The target is a TNase-like domain-containing protein from Sulfurimonas.

Target sequence: MFIIPLFALDAKEPTMMMVKRGINNSLQEFQIAPYYSFVCKPYGVVTLDEVLNSKETDKECKNTLQKFYIQNPRLYNLYRRYLKRKSFYHVEYLDKSCLVHAKGELTFSEILLQNGIALIDKGFKDEIYNARFKSAQKSAETWKRGMFSDQKVLSCMKRFY

Starting minibinder sequence: MIFRARFRYKNLERLLELVRELIDAFEEAISEMPDYEFFLEMRVSRDGDTYVLDVVWEYRRRR

Predicted structure:
Amino acid sequence: MFIIPLFALDAKEPTMMMVKRGINNSLQEFQIAPYYSFVCKPYGVVTLDEVLNSKETDKECKNTLQKFYIQNPRLYNLYRRYLKRKSFYHVEYLDKSCLVHAKGELTFSEILLQNGIALIDKGFKDEIYNARFKSAQKSAETWKRGMFSDQKVLSCMKRFY
Amino acid sequence: MIFRARFRYKNLERLLELVRELIDAFEEAISEMPDYEFFLEMRVSRDGDTYVLDVVWEYRRRR
């Protein structure tokens, strides 16, 4: 019988995808096969990049967020440091979002939250990640990282995310 | 080379769109890389209110 065993897809096999390219902190392209790649956003969060690029965000807030990134190039380029092109990561895809394990068990969503350039998505519910994401965002709030160091940025983000 | 991926969708229609895209990409790979053997396996399952698509994509040079 020439049938590949169904357990070849069981949960013990790693789900590894290559970063084809990073676009910004909100959008990465992953490749899983020749002639197939896809773009996704970080799971369970809304980034400054998303708000900056949204048609719903007014001109004043777009200027505010752009100036923030000009003044904070390390945060603007955060995705480049953690999601290296042509490197492989554990990735799970859900409805255009990716849960990416960027540094051991630490997800890229948590890295973004810890650095204060994302907020937990409204209505986000995940039995495993709710507490972890809340803790990551709290850390950024406590230590005044990213948007939590700049009231104009925080106000714009909360108004349009 | 073996690629393994897991996709989760709350909407079955979105999962079916991905299945179509993968089949189209598979056919293109076969056409453009005749020196290779290709294998594509897809498995659909449910985990609560979420549909799960597990993909195995393998290819190797023909002998």

All structures and outcomes described here were computed, and none was measured in an experiment.

## Step 1

F3H, Y9F and E28T together were predicted to improve binding, and this design became the current lead. On the binder's first strand, Phe3 had rested against target Ile32, Ala33 and Phe88. Histidine touched only Ile32 but hydrogen-bonded to its backbone, which phenylalanine's side chain cannot do. Binder Phe9 kept target Tyr93 while leaving Asp95, and the helix's Thr28 stayed on target Tyr35. Binder Arg6 lost a backbone hydrogen bond and Arg8 a salt bridge, so the new bond may be only part of the explanation.

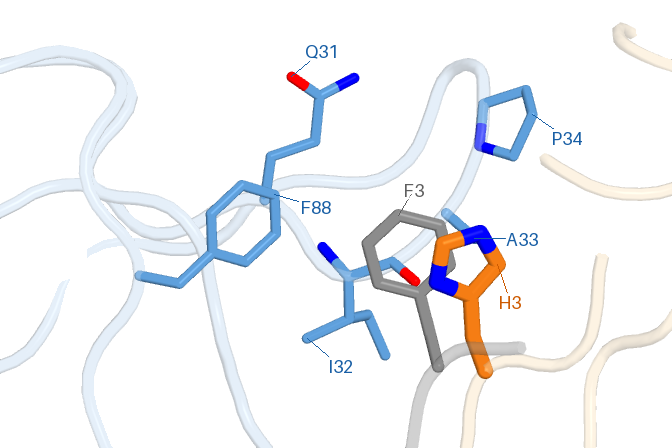
F3H near target Ile32, Ala33 and Phe88, with the old side chain gray, the new one orange and target residues blue. These views use one predicted model apiece and draw its polar contacts as dashes; the text counts only contacts that most of the models share.

## Step 2

A5L, V55I and V56Q were predicted to impair binding severely. The variant could not be placed reliably on the target. Binder Ala5 had lain against target Ile32, where leucine may have been too bulky. Positions 55 and 56, on the third strand, had made no consistent target contact, but could have affected the binder's fold.

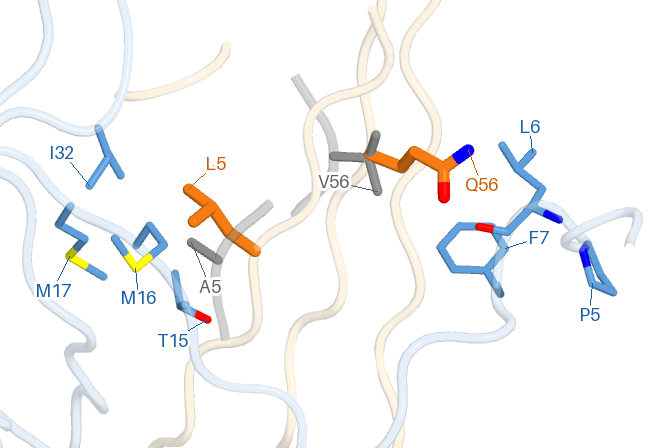
A5L and V56Q, with target Thr15, Met17 and Ile32.

## Step 3

F7M with R8E was predicted to destabilize the complex, and the pose became uncertain. Binder Phe7 had nestled among target Ile32, Phe38 and Tyr93, a hydrophobic patch suited to a flat ring. Binder Arg8 had paired its backbone with target Tyr93 and Asp95. Glutamate could retain that pairing, but would bring negative charge near target Glu92 and Asp95.

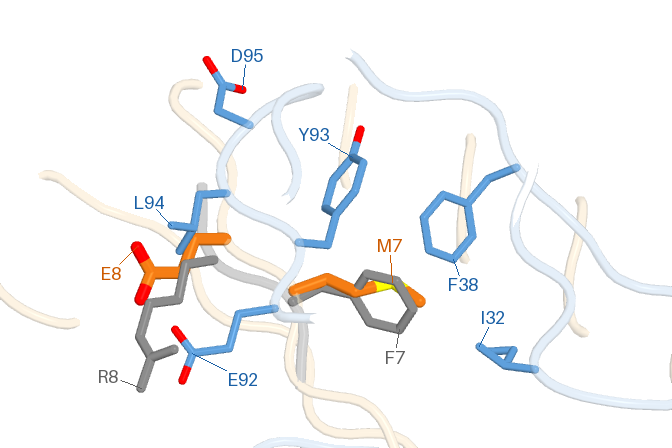
F7M and R8E, with target Ile32, Phe38 and Glu92 through Asp95.

## Step 4

The combination of R4A, R8N and R43H was predicted to impair binding. Binder Asn8 preserved the backbone pairing and added a hydrogen bond to target Tyr93's backbone. Position 4 still only grazed target Thr15, position 43 on the second strand moved from target Phe7 to Leu6, and binder Trp57 lost target Pro34. Removing three positive charges may have mattered beside the target's acidic residues.

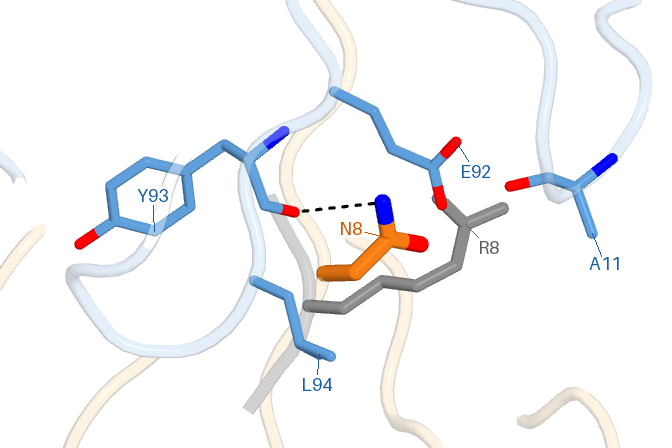
R8N, with target Glu92, Tyr93 and Leu94.

## Step 5

F9V, A25V and V56W were predicted to destabilize the complex greatly. No dependable pose emerged. Binder Phe9 had lain on target Tyr93, and valine offers less reach and no ring. In the helix, binder Ala25 had sat against target Tyr36, where a branched side chain might not fit.

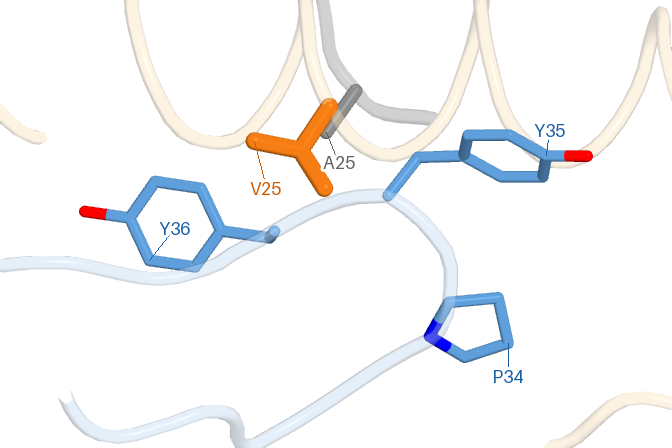
A25V laid onto the earlier design's pose, with target Pro34, Tyr35 and Tyr36.

## Step 6

Two helix edits, E17D and L22V, were predicted to impair binding. Binder position 17 lost its faint contact with target Lys96, Val22 still met target Tyr36, and binder Trp57 left target Pro34. Both replacements are shorter and less favorable in helices, which may have weakened the support under this face.

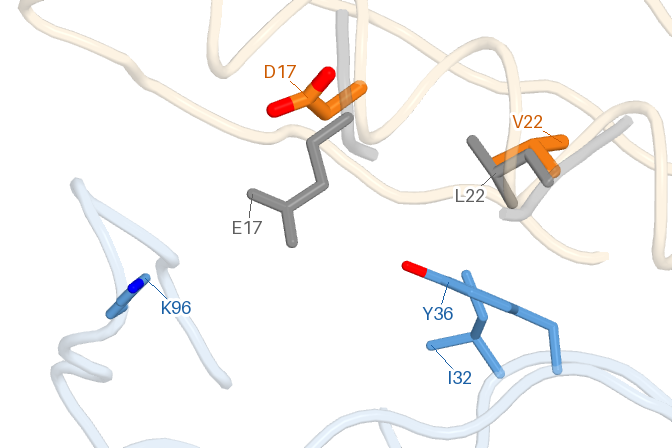
E17D and L22V, with target Ile32, Tyr36 and Lys96.

## Step 7

L18M and Y59F were predicted to stabilize the complex, and both were carried into the current lead. The binder helix's Leu18 had touched target Tyr36 and Tyr93, whereas methionine here touched only Tyr93. Binder Phe59 remained on target Pro34 without its hydroxyl, and binder Lys10 gained target Leu94. Flexible methionine may have settled more comfortably against the tyrosine ring, though the contacts did not single out either edit.

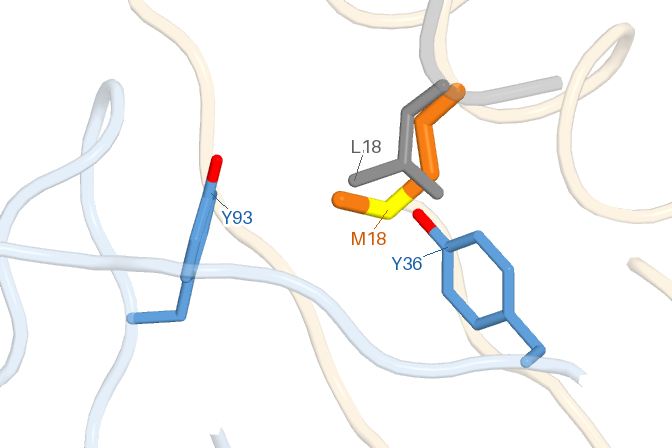
L18M, with target Tyr36 and Tyr93.

## Step 8

R6P, F9N and R43A were predicted to impair binding sharply, leaving the binder's placement unresolved. Binder Arg6 had touched target Asp10 and hydrogen-bonded to Leu9 and Thr15, the latter through its own backbone. Proline lacks a backbone NH and tends to disrupt strands. Asparagine also removed the ring facing target Tyr93, while binder Arg43 had made only marginal contacts.

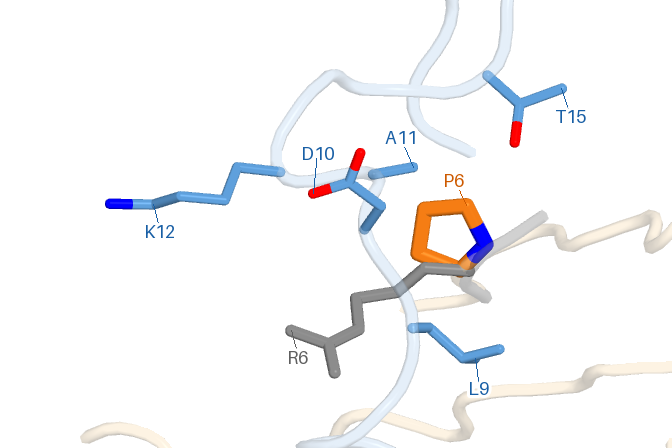
R6P, with target Leu9, Asp10 and Thr15.

## Step 9

For F9L, A25V and E41D, the prediction was a strongly destabilized complex. The pose was too uncertain to interpret. Binder Ala25 had been tucked against target Tyr35 and Tyr36, and Glu41 on the second strand against target Leu6. As in step 5, losing the ring at position 9 coincided with enlarging position 25, so their effects could not be separated.

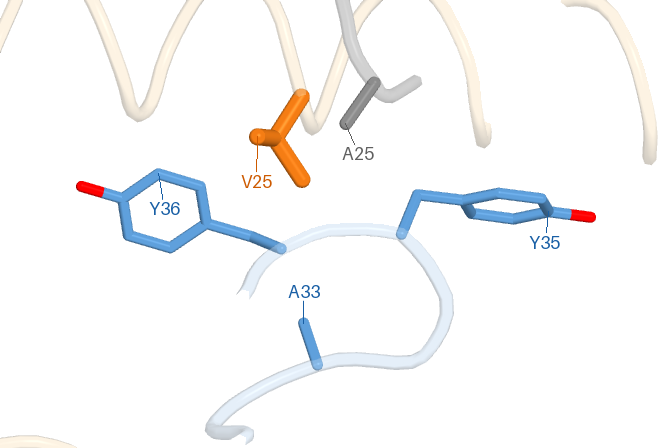
A25V, with target Ala33, Tyr35 and Tyr36.

## Step 10

R14Q and A25P were predicted to impair binding greatly. Glutamine removed a like-charge encounter between binder Arg14 and target Lys96, which should ordinarily help. Binder Pro25 still met target Tyr35 and Tyr36, but the pose shifted: binder Glu21 lost its hydrogen bond to Tyr36, and binder Phe7 left target Met17. A proline in mid-helix plausibly distorted this face.

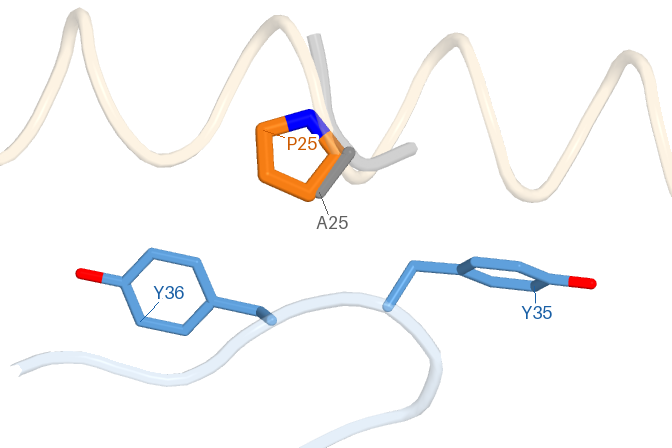
A25P, with target Tyr35 and Tyr36.

## Step 11

H3Y with F9E was predicted to destabilize the complex substantially. Binder Tyr3 covered target Ile32 and Ala33 but lacked histidine's hydrogen bond. Binder Glu9 hydrogen-bonded to target Tyr93, yet placed a negative charge close to target Asp95. Repulsion and the missing ring may have outweighed that bond, and neighboring binder residues 6, 7 and 10 also lost contacts.

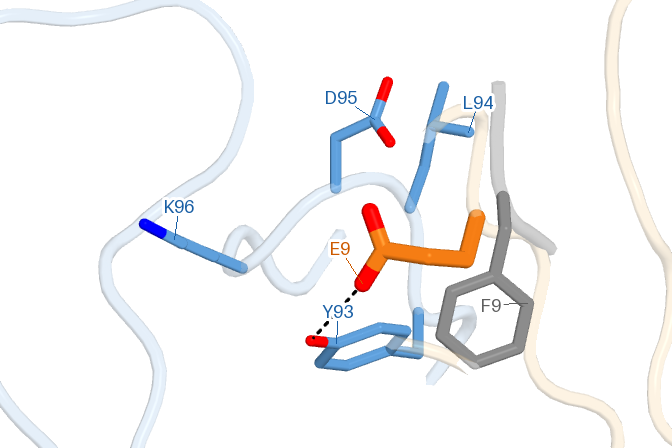
F9E, with target Tyr93 through Lys96.

## Step 12

T28L, W57F and F59Q were predicted to leave binding essentially unchanged, and the current lead was kept. Binder Leu28 still met target Tyr35, Phe57 retained target Ala33 and Pro34, and Gln59 only brushed Pro34. Binder Arg4 gained a salt bridge to target Glu13, while His3 and Arg6 each lost a hydrogen bond. The edited positions seemed tolerant, although gains and losses may have cancelled.

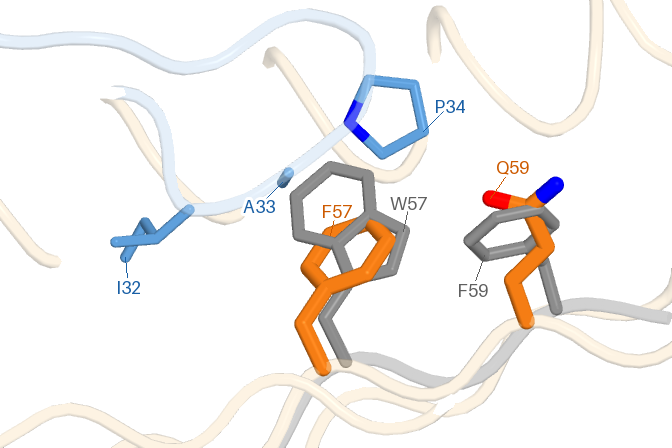
W57F and F59Q, with target Ile32, Ala33 and Pro34.

## Step 13

F7I, F39Y and E41R were predicted to impair binding severely. There was no trustworthy pose to inspect. Binder Phe7 had reached target Met17, Ile32, Phe38 and Tyr93, and isoleucine, though hydrophobic, probably could not fill the same space. Binder Glu41 had touched target Leu6, and Phe39 had made no lasting contact.

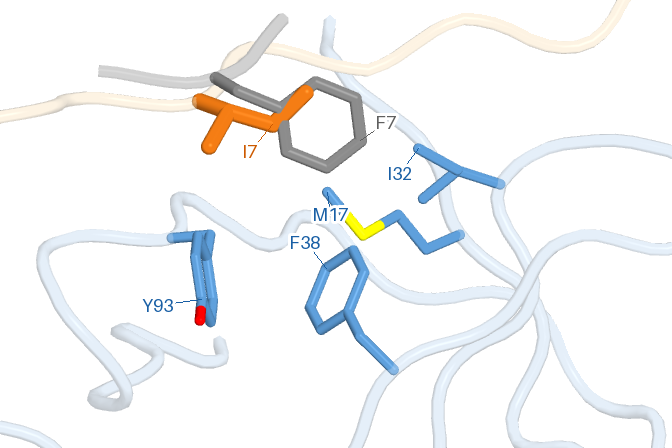
F7I, with target Met17, Ile32, Phe38 and Tyr93.

## Step 14

Together, H3M and M18A were predicted to destabilize the complex greatly. Binder Met3 stayed on target Ile32 without the hydrogen bond. Binder Ala18 no longer reached target Tyr93 and only skimmed Tyr36, likely leaving a gap beside the tyrosines. Binder Glu21 also lost its bond to target Tyr36, and Phe59 left target Pro34.

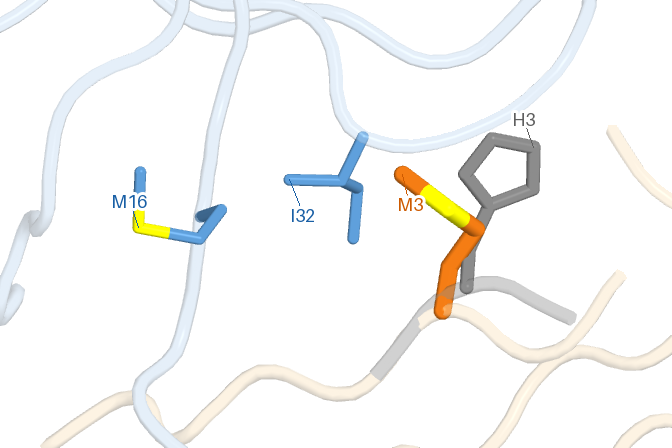
H3M, with target Met16 and Ile32.

## Step 15

F7Y and E32Q were predicted to impair binding. Binder Tyr7 kept target Met17, Phe38 and Tyr93, but both it and binder Ala5 lost target Ile32. Binder Gln32 lay on target Tyr35 as glutamate had. The added hydroxyl may have been awkward in such a hydrophobic site.

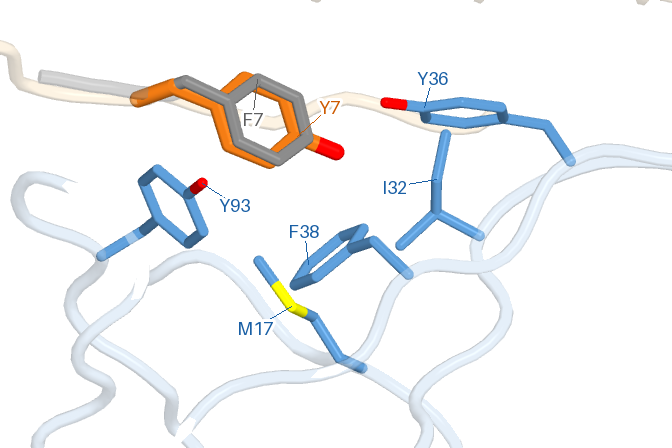
F7Y, with target Met17, Ile32, Phe38 and Tyr93.

## Step 16

R8K, K10H and E32K were predicted to improve binding, and all three entered the current lead. Binder Lys8 kept both the positive charge and the backbone pairing with target Tyr93 and Asp95. In the following loop, binder His10 retained lysine's contacts and added a hydrogen bond to target Asp95, a possible source of the gain. Binder Lys32 remained on target Tyr35. Binder Trp57 reached target Ile32 as His3 and Ala5 left it, suggesting that His3's hydrogen bond was dispensable.

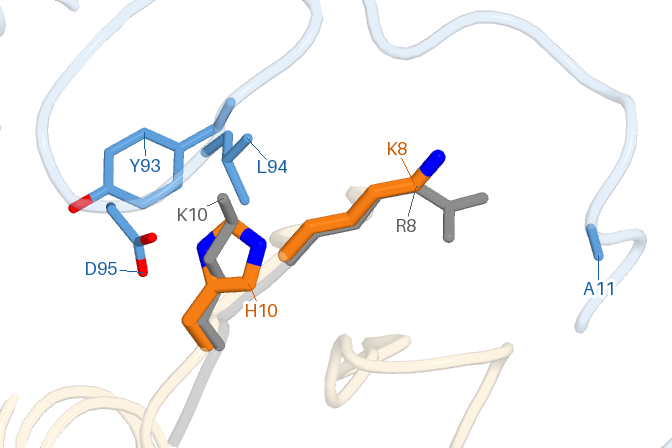
R8K and K10H, with target Tyr93, Leu94 and Asp95.

## Step 17

F7Y, A25L and E41Y were predicted to destabilize the complex markedly. The pose shifted, and binder Tyr7 hydrogen-bonded to target Tyr36 while abandoning Met17 and Ile32. Binder Leu25 lost target Tyr35, Glu21 lost target Tyr36, and Tyr41 found no steady partner. The hydroxyl and the bulkier leucine may both have displaced the binder, and His3's regained bond did not make up the difference.

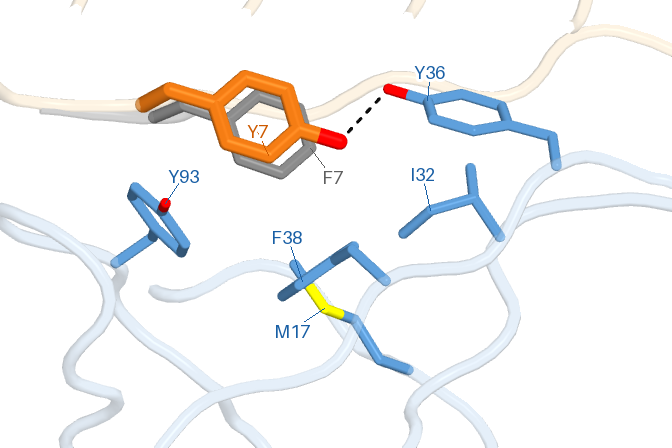
F7Y, with target Met17, Ile32, Tyr36, Phe38 and Tyr93.

## Step 18

R4H, F7W and M18F were predicted to impair binding drastically. The variant had no well-defined position on the target. Binder Arg4 had touched target Glu13, and histidine would largely remove its complementary charge. Binder Phe7 and Met18 had both met target Tyr93, so enlarging one and stiffening the other may have overcrowded that site.

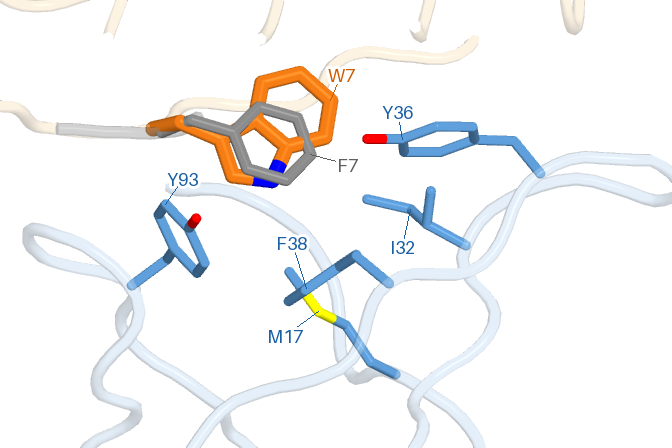
F7W, with target Met17, Ile32, Tyr36, Phe38 and Tyr93.

## The overall best design

The design from step 16 was best, with a confidently modelled interface and predicted binding far better than the start. It carried F3H, R8K, Y9F, K10H, L18M, E28T, E32K and Y59F.

Final sequence: MIHRARFKFHNLERLLEMVRELIDAFETAISKMPDYEFFLEMRVSRDGDTYVLDVVWEFRRRR

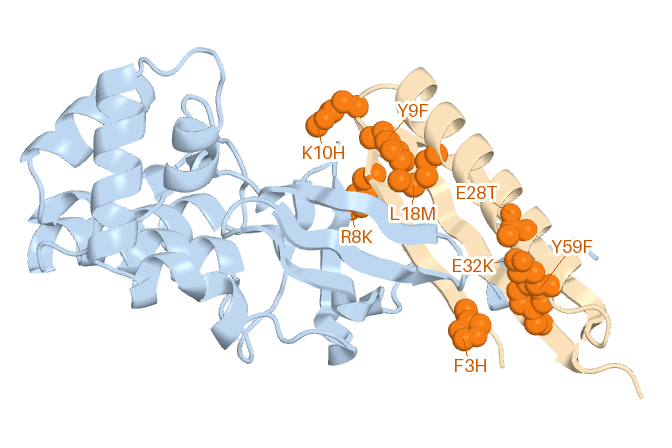
The whole final complex, with the target pale blue, the binder pale orange and side chains that differ from the start as orange spheres.

## What the target wants

Because edits always came in groups, the preference at any one position is an inference. The predictions favored a binder strand paired with target Tyr93 through Asp95. Along it, they favored phenylalanine at position 7 to fill the hydrophobic site, a positive residue at 8, phenylalanine at 9 against target Tyr93, and histidine at 10 to bond with target Asp95.

On the binder helix, they favored flexible, hydrophobic Met18, hydrogen-bonding Glu21, Leu22 and small Ala25 against target Tyr36, with Ala25 also meeting Tyr35. Binder positions 28, 32 and 59 appeared more forgiving, and either tryptophan or phenylalanine served at 57.

The predictions disfavored designs that replaced Phe7, removed the ring at 9, put acidic residues at 8 or 9, enlarged Ala5 or Ala25, or introduced proline into the contacting strand or helix.